# Shaping a nanobody against GldH

The nanobody covers a patch of strands and adjoining loops on GldH, a gliding motility lipoprotein from Sunxiuqinia. This surface mixes nonpolar side chains with polar and charged ones. Read every effect on binding here as a prediction, drawn from structures that are computed rather than measured.

Target sequence: MRNLIHIFVSLLLLVGCDTNRAYEDYKTIDPSGWNKDSVAQFDVNVPEIGQPYNIYINVRNKGNYPNSNLWLFMEIQEPEGKLLTDTIEYILAEKSGKWRGSGIGDLFDNQFIYRKNVVFEKDGTYQFRIQQGMRTETLKGIHDIGLRIEKLNN

Starting nanobody: QVQLVESGGGSVQAGGSLRLSCAASGVTSSIYMMGWFRQAPGKQREFVAAIRTSTGTTYYADSVKGRFTITRDNAKNTMYLQMDSLKPEDTAVYYCNALVDEGGWNYDLYWGQGTQVTVSS

A model of the two together, with the target as the first chain:
């Protein structure tokens, strides 16, 4: 099982190679659940100042996820101290209960727009911090949370 | 509808100068940032310069720092790119763009049609 997990993670990194990717990373959530105080943190070195980017949040849910939606608390720590905060809701299931995500087996991949056409104005490292915002101490059924930043050329 | 119209392109000898203009019309909300990009034949479009409208803060690609100057006339919603000490490597179609505030750190992106700059040796 460990060797298959390491191979799977390596294959995901290889599949993510594309010309517009400025950043992409994933955090696997503890199998016992996503605690309300557990932070998924992504450290992003600025790729190019002045270039517009789209920012995506990737969510991989399991079929046993108990809700149709997911609330997230977002923090963005800019270089040199400014902190931006946000609360956002994503829909994972249709009203019928059908999962919107795609995938094989019991994992459903979702890519959600978080921000479009954002320009990074400061050089340095931006820290993106993501916490679950559901009304539960420990949220079951989220397998991975990811951040993707994609360059726009059009 | 937002429209961006570039002007000022043309042909010039190496070491010469050109001034590009980009006029924005049809804007119903605030413009956050305006910028210049360029695309040479067979290459990807690349960033040249940008200006943040509210502060006047400017950003430049390393390849043009010290040679190009971006400015903006807020009263006319017009952005300019002064291009000095031009090199053959600056030959490209130059596009302006504008990021129009949609709210919540989201922007609508608009592009102009492009203007040709040719620098001969």
């Amino acid at each position: 099982m460990r060797n298959l997990i390491h191979i799977f993670v390596s294959l995901l990194l290889l599949v993510g190679c594309d010309t517009n990717r400025a950043y992409e990373d994933y955090k696997t959530i503890d199998p016992s659940g996503w605690n309300k105080d557990s932070v998924a943190q992504f450290d992003v070195n600025v790729p190019e100042i002045g270039q517009p980017y789209n920012i995506y949040i990737n969510v991989r849910n399991k079929g046993n996820y108990p809700n149709s939606n997911l609330w997230l608390f977002m923090e963005i720590q800019e270089p040199e101290g400014k902190l931006l905060t946000d609360t956002i809701e994503y829909i994972l299931a249709e009203k019928s209960g059908k999962w919107r995500g795609s995938g094989i087996g019991d994992l459903f991949d979702n890519q959600f727009i978080y921000r479009k056409n954002v320009v990074f104005e400061k050089d340095g490292t931006y820290q993106f911090r993501i916490q679950q915002g559901m009304r539960t101490e420990t949220l079951k059924g989220i397998h991975d949370i990811g951040l993707r930043i994609e360059k726009l050329n059009n | 509808q937002v429209q961006l119209v570039e002007s000022g392109g043309g042909s010039v000898q190496a070491g010469g100068s050109l001034r590009l203009s980009c006029a924005a019309s049809g804007v119903t909300s605030s413009i956050y940032m305006m910028g210049w990009f360029r695309q040479a034949p067979g290459k990807q479009r690349e960033f040249v310069a940008a200006i943040r409208t509210s502060t006047g803060t400017t950003y430049y690609a390393d390849s043009v720092k010290g040679r190009f100057t971006i400015t903006r006339d807020n009263a006319k919603n017009t952005m300019y790119l002064q291009m000095d000490s031009l090199k053959p490597e600056d030959t490209a179609v130059y596009y302006c763009n504008a990021l129009v505030d949609e709210g919540g750190w989201n922007y609508d992106l608009y592009w102009g049609q492009g203007t040709q700059v040719t620098v001969s040796s």

Numbering runs sequentially along each chain, not by an antibody scheme. GldH residues are always labelled "target", and all others belong to the binder. Each candidate is built on and compared with the template, the best design so far.

## Candidate 1: Y32N

Q: Tyr32 in CDR1 hydrogen-bonds to target Glu121. How does Y32N compare with the template?

A: It probably underperforms, and the template stays. No reliable binding arrangement emerges. Asparagine may be too short to reach the glutamate.

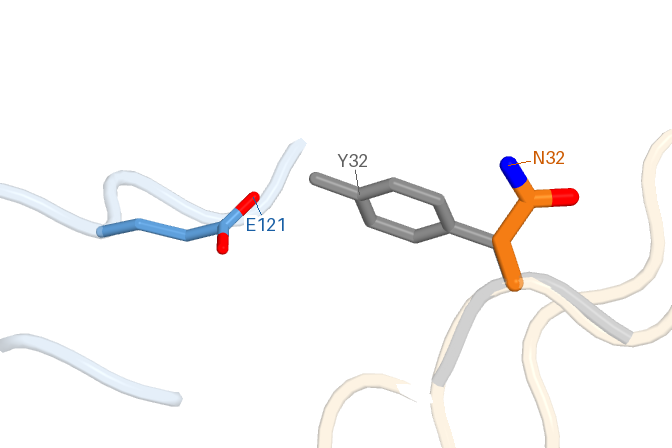
Y32N is overlaid on the template's pose near target Glu121, with the old side chain gray, the new one orange and target residues blue. Only one of the repeated predictions is pictured each time, with dashes for its possible hydrogen bonds; the text goes by what most predictions agree on, which may be fewer bonds.

## Candidate 2: G104S

Q: Gly104 in CDR3 has no lasting contact with the target. Is the G104S variant a stronger binder?

A: No, it is predicted to bind about as well, and the swap is not kept. Serine finds no regular partner either, which may be why little changes.

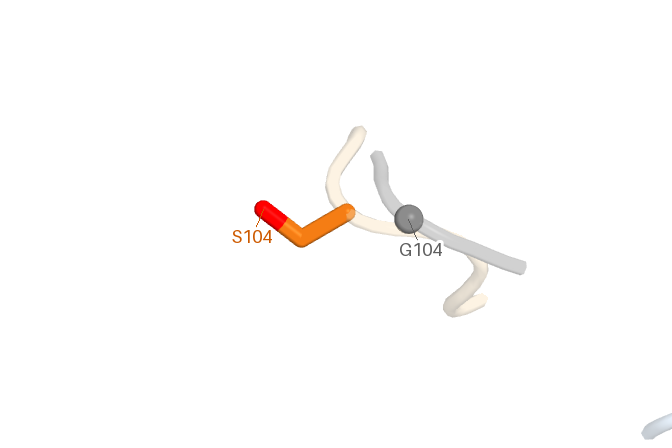
G104S is shown with no target residue close enough to draw.

## Candidate 3: L109H

Q: Leu109 in CDR3 rests against target Asn117. Is it true that L109H would leave binding unaffected?

A: No, binding is expected to drop, so leucine stays. The variant cannot be placed on the target with confidence. A rigid, polar ring may fit poorly where leucine's nonpolar branch sits.

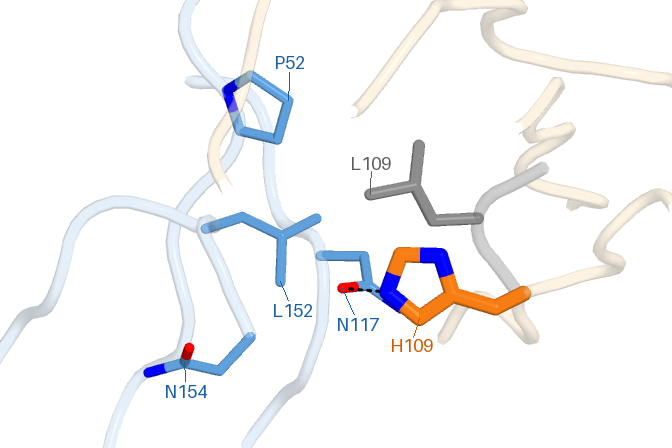
L109H is shown among target Pro52, Asn117, Leu152 and Asn154.

## Candidate 4: Y107M

Q: Tyr107 in CDR3 lies against target Asn117, and its backbone hydrogen-bonds to that residue and to the backbone of target Lys116. Would Y107M be a step backward?

A: No, it is a predicted step forward and becomes the template. Of those contacts, Met107 keeps only the backbone bond to target Asn117. Elsewhere, framework Phe47 takes over from Phe37 against target Gln51, and Tyr59 reaches target Gly50. Flexible methionine may let the binder settle differently, though the contacts do not clearly explain the gain.

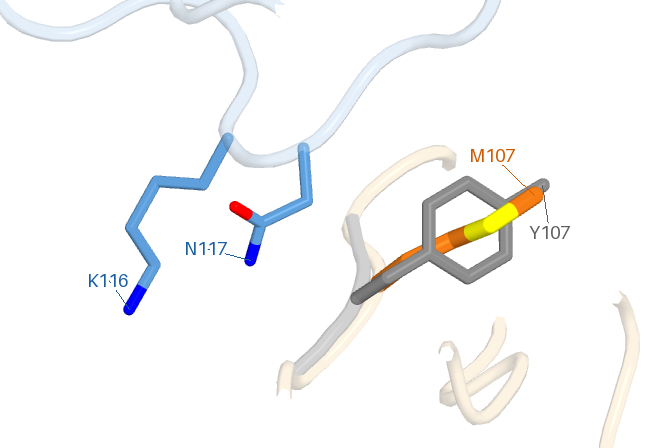
Y107M is shown beside target Lys116 and Asn117.

## Candidate 5: W105N

Q: Trp105 in CDR3 presses against target Leu84 and Arg115. Would W105N hurt how this binder sticks?

A: Yes, it is predicted to hurt badly, and the swap is dropped. No convincing bound structure results. The broad indole ring probably covers the leucine and the arginine's hydrocarbon stem in a way a small amide cannot.

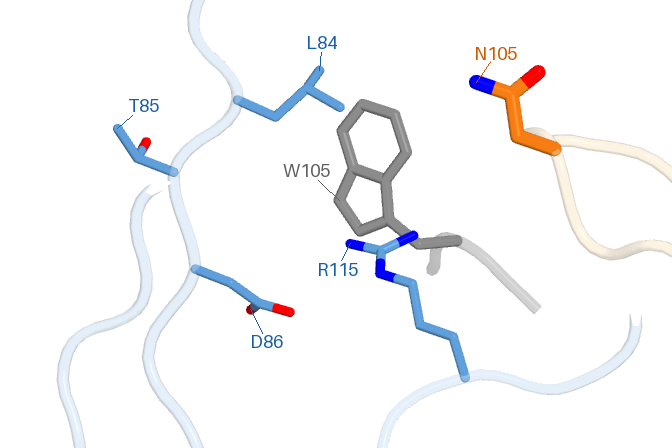
W105N is overlaid on the template's pose near target Leu84, Thr85, Asp86 and Arg115.

## Candidate 6: R52N

Q: Arg52 in CDR2 forms a salt bridge with target Glu121. How does R52N fare against the template?

A: It probably outperforms it and is carried forward. Asn52 hydrogen-bonds to the same glutamate, and Tyr32 gains contact with target Val119. A compact partner may let this region sit closer than a long arginine allows, outweighing the lost charge pairing.

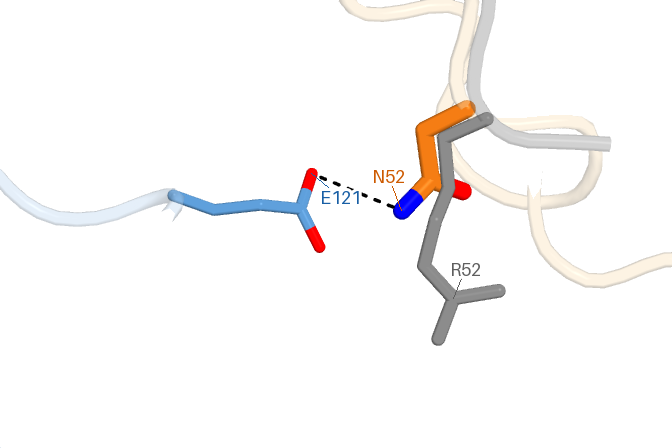
R52N is shown next to target Glu121.

## Candidate 7: Y32N

Q: Tyr32 now touches target Val119 as well as bonding to target Glu121. Is the Y32N variant a stronger binder in this setting?

A: No, it is predicted to be far weaker and is set aside. Its position on the target is uncertain. Tyrosine now has two roles, which may explain why shortening it costs more than before.

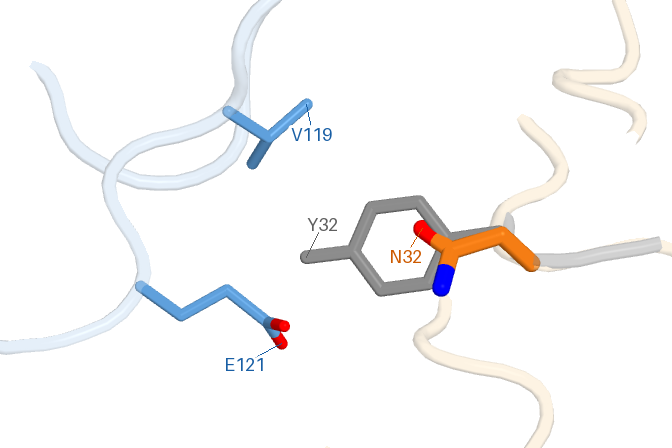
Y32N is overlaid on the template's pose near target Val119 and Glu121.

## Candidate 8: L109R

Q: Leu109 still leans on target Asn117. Is it true that L109R would make no difference to binding?

A: No, computed binding drops sharply, and leucine stays. Yet Arg109 touches target Asn117 and Leu152 and hydrogen-bonds to the backbone of target Asn154, a residue that framework Trp111 also contacts in this variant. These additions do not explain the loss. Taken with histidine, the result suggests that polar groups pay too much to shed their water here.

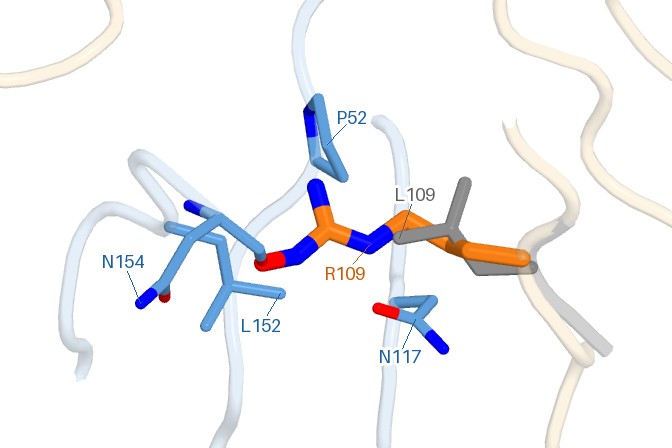
L109R is shown among target Pro52, Asn117, Leu152 and Asn154.

## Candidate 9: Y32L

Q: Tyr32 sits against target Val119 and hydrogen-bonds to target Glu121. Would Y32L be a step backward?

A: Yes, predicted binding worsens greatly, so the template holds. The model gives no dependable placement. Leucine is nonpolar but has neither ring nor hydroxyl, suggesting that greasiness alone is not enough.

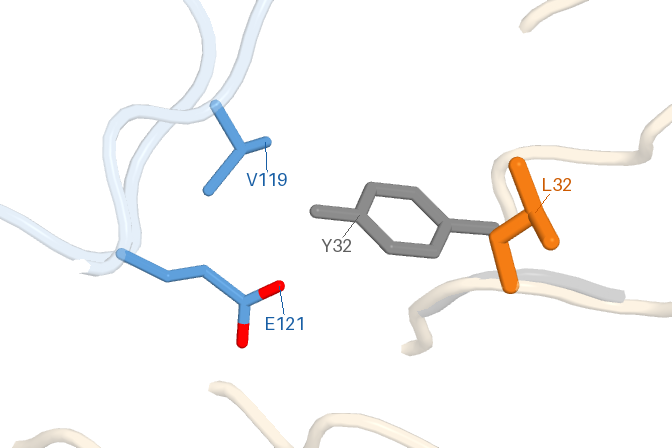
Y32L is overlaid on the template's pose beside target Val119 and Glu121.

## Candidate 10: Y32R

Q: Y32R puts a positive charge where tyrosine meets target Val119 and Glu121. Would it hurt the binder's grip?

A: Yes, it is expected to hurt severely and is discarded. Arginine could in principle pair with the glutamate, but no trustworthy complex emerges. All three replacements point to a need for tyrosine's combination of flat ring and well-placed hydroxyl.

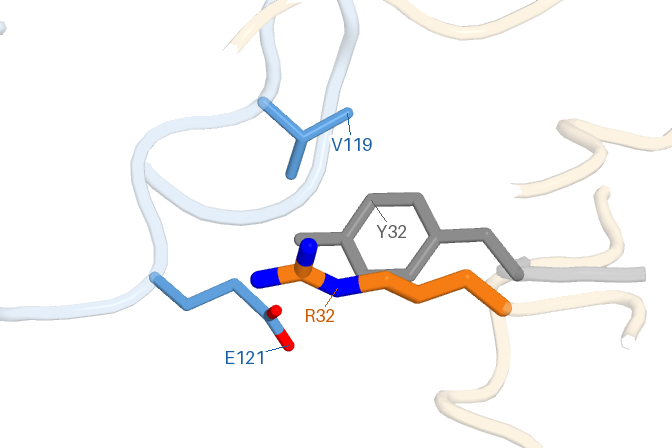
Y32R is shown with target Val119 and Glu121.

## Candidate 11: Y59F

Q: Tyr59 in CDR2 lies across target Ile49, Gly50 and Glu121, and hydrogen-bonds to the glutamate. How does Y59F measure up to the template?

A: It probably does better and becomes the new template. Phe59 touches the same residues without the hydrogen bond. The ring seems to be the useful part, although the contacts do not show why removing the hydroxyl would help.

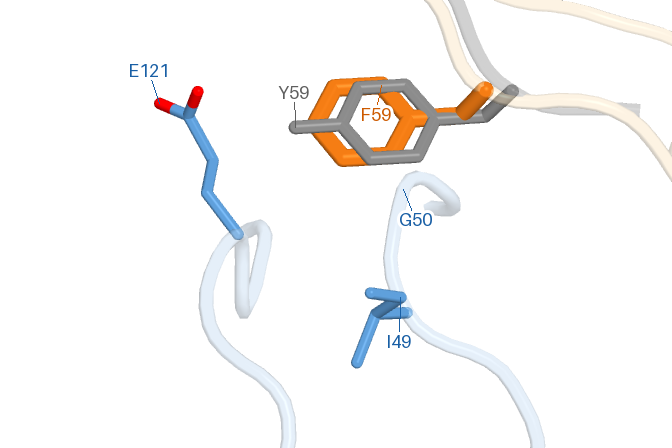
Y59F is shown against target Ile49, Gly50 and Glu121.

## Candidate 12: A50S/E102Q/G104Y

Q: Ala50 in CDR2 only grazes target Gly50, while Glu102 and Gly104 in CDR3 have no consistent target partner. Is the A50S/E102Q/G104Y variant a stronger binder?

A: Yes, it is predicted to be stronger, and all three swaps enter the template. Ser50 hydrogen-bonds to the backbone of target Gly50, Tyr104 meets target Leu84, and Gln102 remains unengaged.

Trp105 gains contact with target Ile55 and Ile76, and its backbone now hydrogen-bonds to target Arg115. It leaves target Asp86, and Asn106 loses its bond to the backbone of target Lys116. The new serine bond and snugger CDR3 packing may both contribute, but no single swap can be credited.

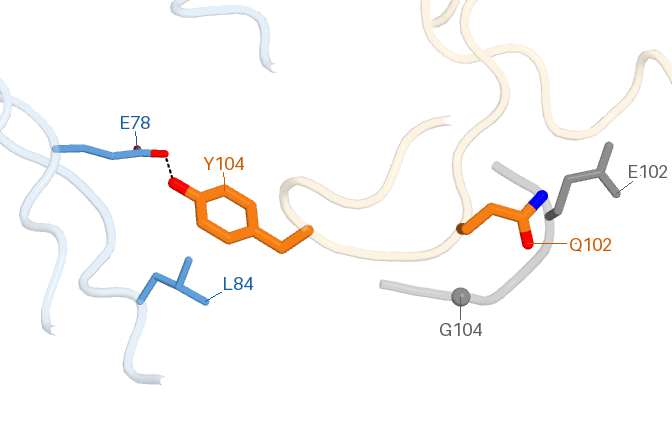
E102Q/G104Y is shown near target Glu78 and Leu84, with the earlier binder overlaid on the candidate's pose.

## Candidate 13: F59D/Y104F/W105R

Q: Phe59 covers target Ile49, Gly50 and Glu121, and Tyr104 touches target Leu84. Trp105 nestles among target Ile55, Ile76, Leu84, Arg115, Val118, Phe120, Tyr126 and Phe128. Is it true that F59D/Y104F/W105R would leave binding unaffected?

A: No, predicted binding falls steeply, and none of the swaps is kept. The bound arrangement is unresolved. Arginine probably suits the largely nonpolar pocket poorly, and aspartate may repel target Glu121, but the three effects cannot be separated.

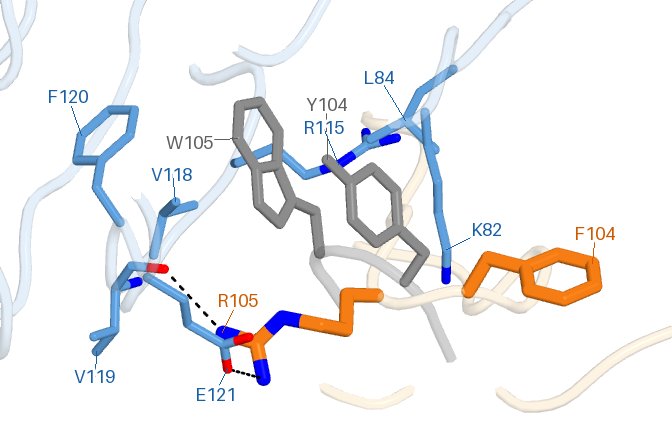
Y104F/W105R is shown with target residues including Leu84, Arg115, Val118 and Phe120.

## Candidate 14: L99Y

Q: Leu99 in CDR3 contacts target Asn117. Would L99Y be a step backward?

A: Yes, modelled binding is much worse, so leucine remains. Tyr99 touches target Pro52 and Val119 instead, and Met33 gains contact with target Glu121. The larger ring may not fit leucine's space, and its new contacts apparently fail to compensate.

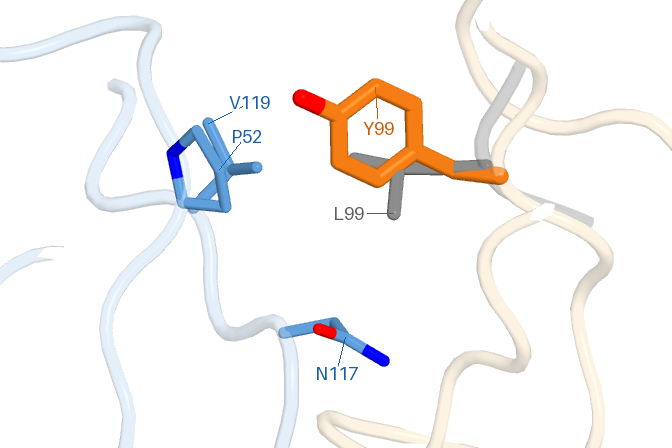
L99Y is shown among target Pro52, Asn117 and Val119.

## Candidate 15: F59Y

Q: Phe59 rests on target Ile49, Gly50 and Glu121. Would restoring the hydroxyl with F59Y hurt how the binder sticks?

A: No, the prediction shows no real effect, and the template keeps phenylalanine. Tyr59 retains the packing and adds hydrogen bonds to the side chain and backbone of target Glu121, perhaps merely replacing bonds to water. Taken together, the two directions of this swap suggest that the hydroxyl is dispensable, though not always harmful.

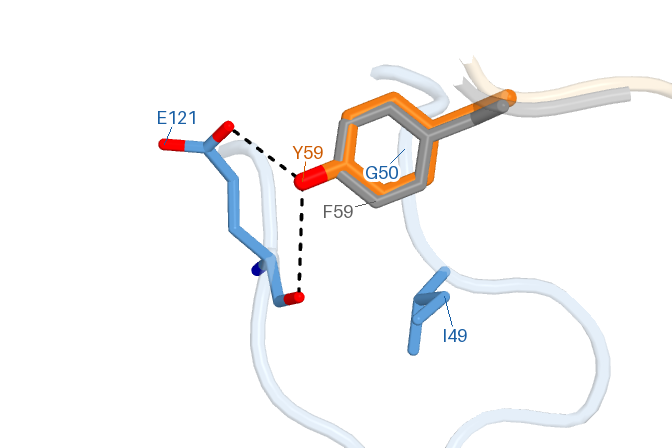
F59Y is shown against target Ile49, Gly50 and Glu121.

## The resulting design

The best design is candidate 12, which carries A50S/R52N/Y59F/E102Q/G104Y/Y107M. It is predicted to bind far better than the starting nanobody, with moderate confidence in the modelled interface.

Final sequence: QVQLVESGGGSVQAGGSLRLSCAASGVTSSIYMMGWFRQAPGKQREFVASINTSTGTTFYADSVKGRFTITRDNAKNTMYLQMDSLKPEDTAVYYCNALVDQGYWNMDLYWGQGTQVTVSS

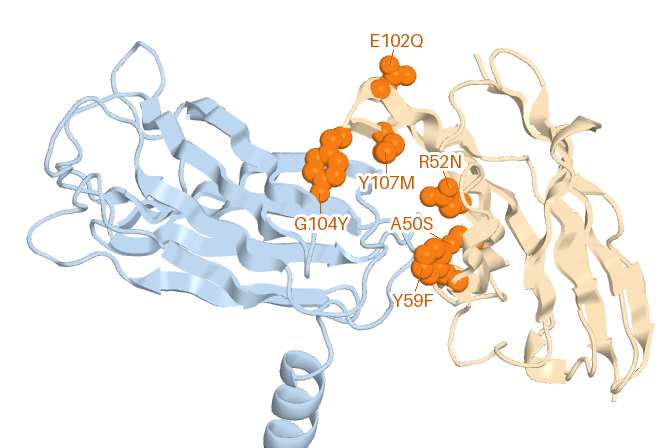
The whole final complex shows the target in pale blue and the binder in pale orange, with side chains that differ from the start as orange spheres.

## What GldH wants from a binder

In CDR3, the predictions favor tryptophan at position 105, filling a mostly hydrophobic pocket in the target. They also favor leucines at 99 and 109 and methionine at 107, all against target Asn117.

Around target Glu121, they favor neutral partners: tyrosine at 32, a compact asparagine at 52 and an aromatic ring at 59, where no hydroxyl is needed. Ser50, bonded to the target backbone, and Tyr104, against target Leu84, are supported only as a set with Gln102.

The predictions argue against replacing Tyr32, shrinking Trp105, putting a bulky ring at 99 or placing polar side chains at 109. Charges at 59 and 105 also look risky, though they appear only together. Extra hydrogen bonds and salt bridges do not reliably improve predicted binding on this surface, where a side chain's fit seems to matter more.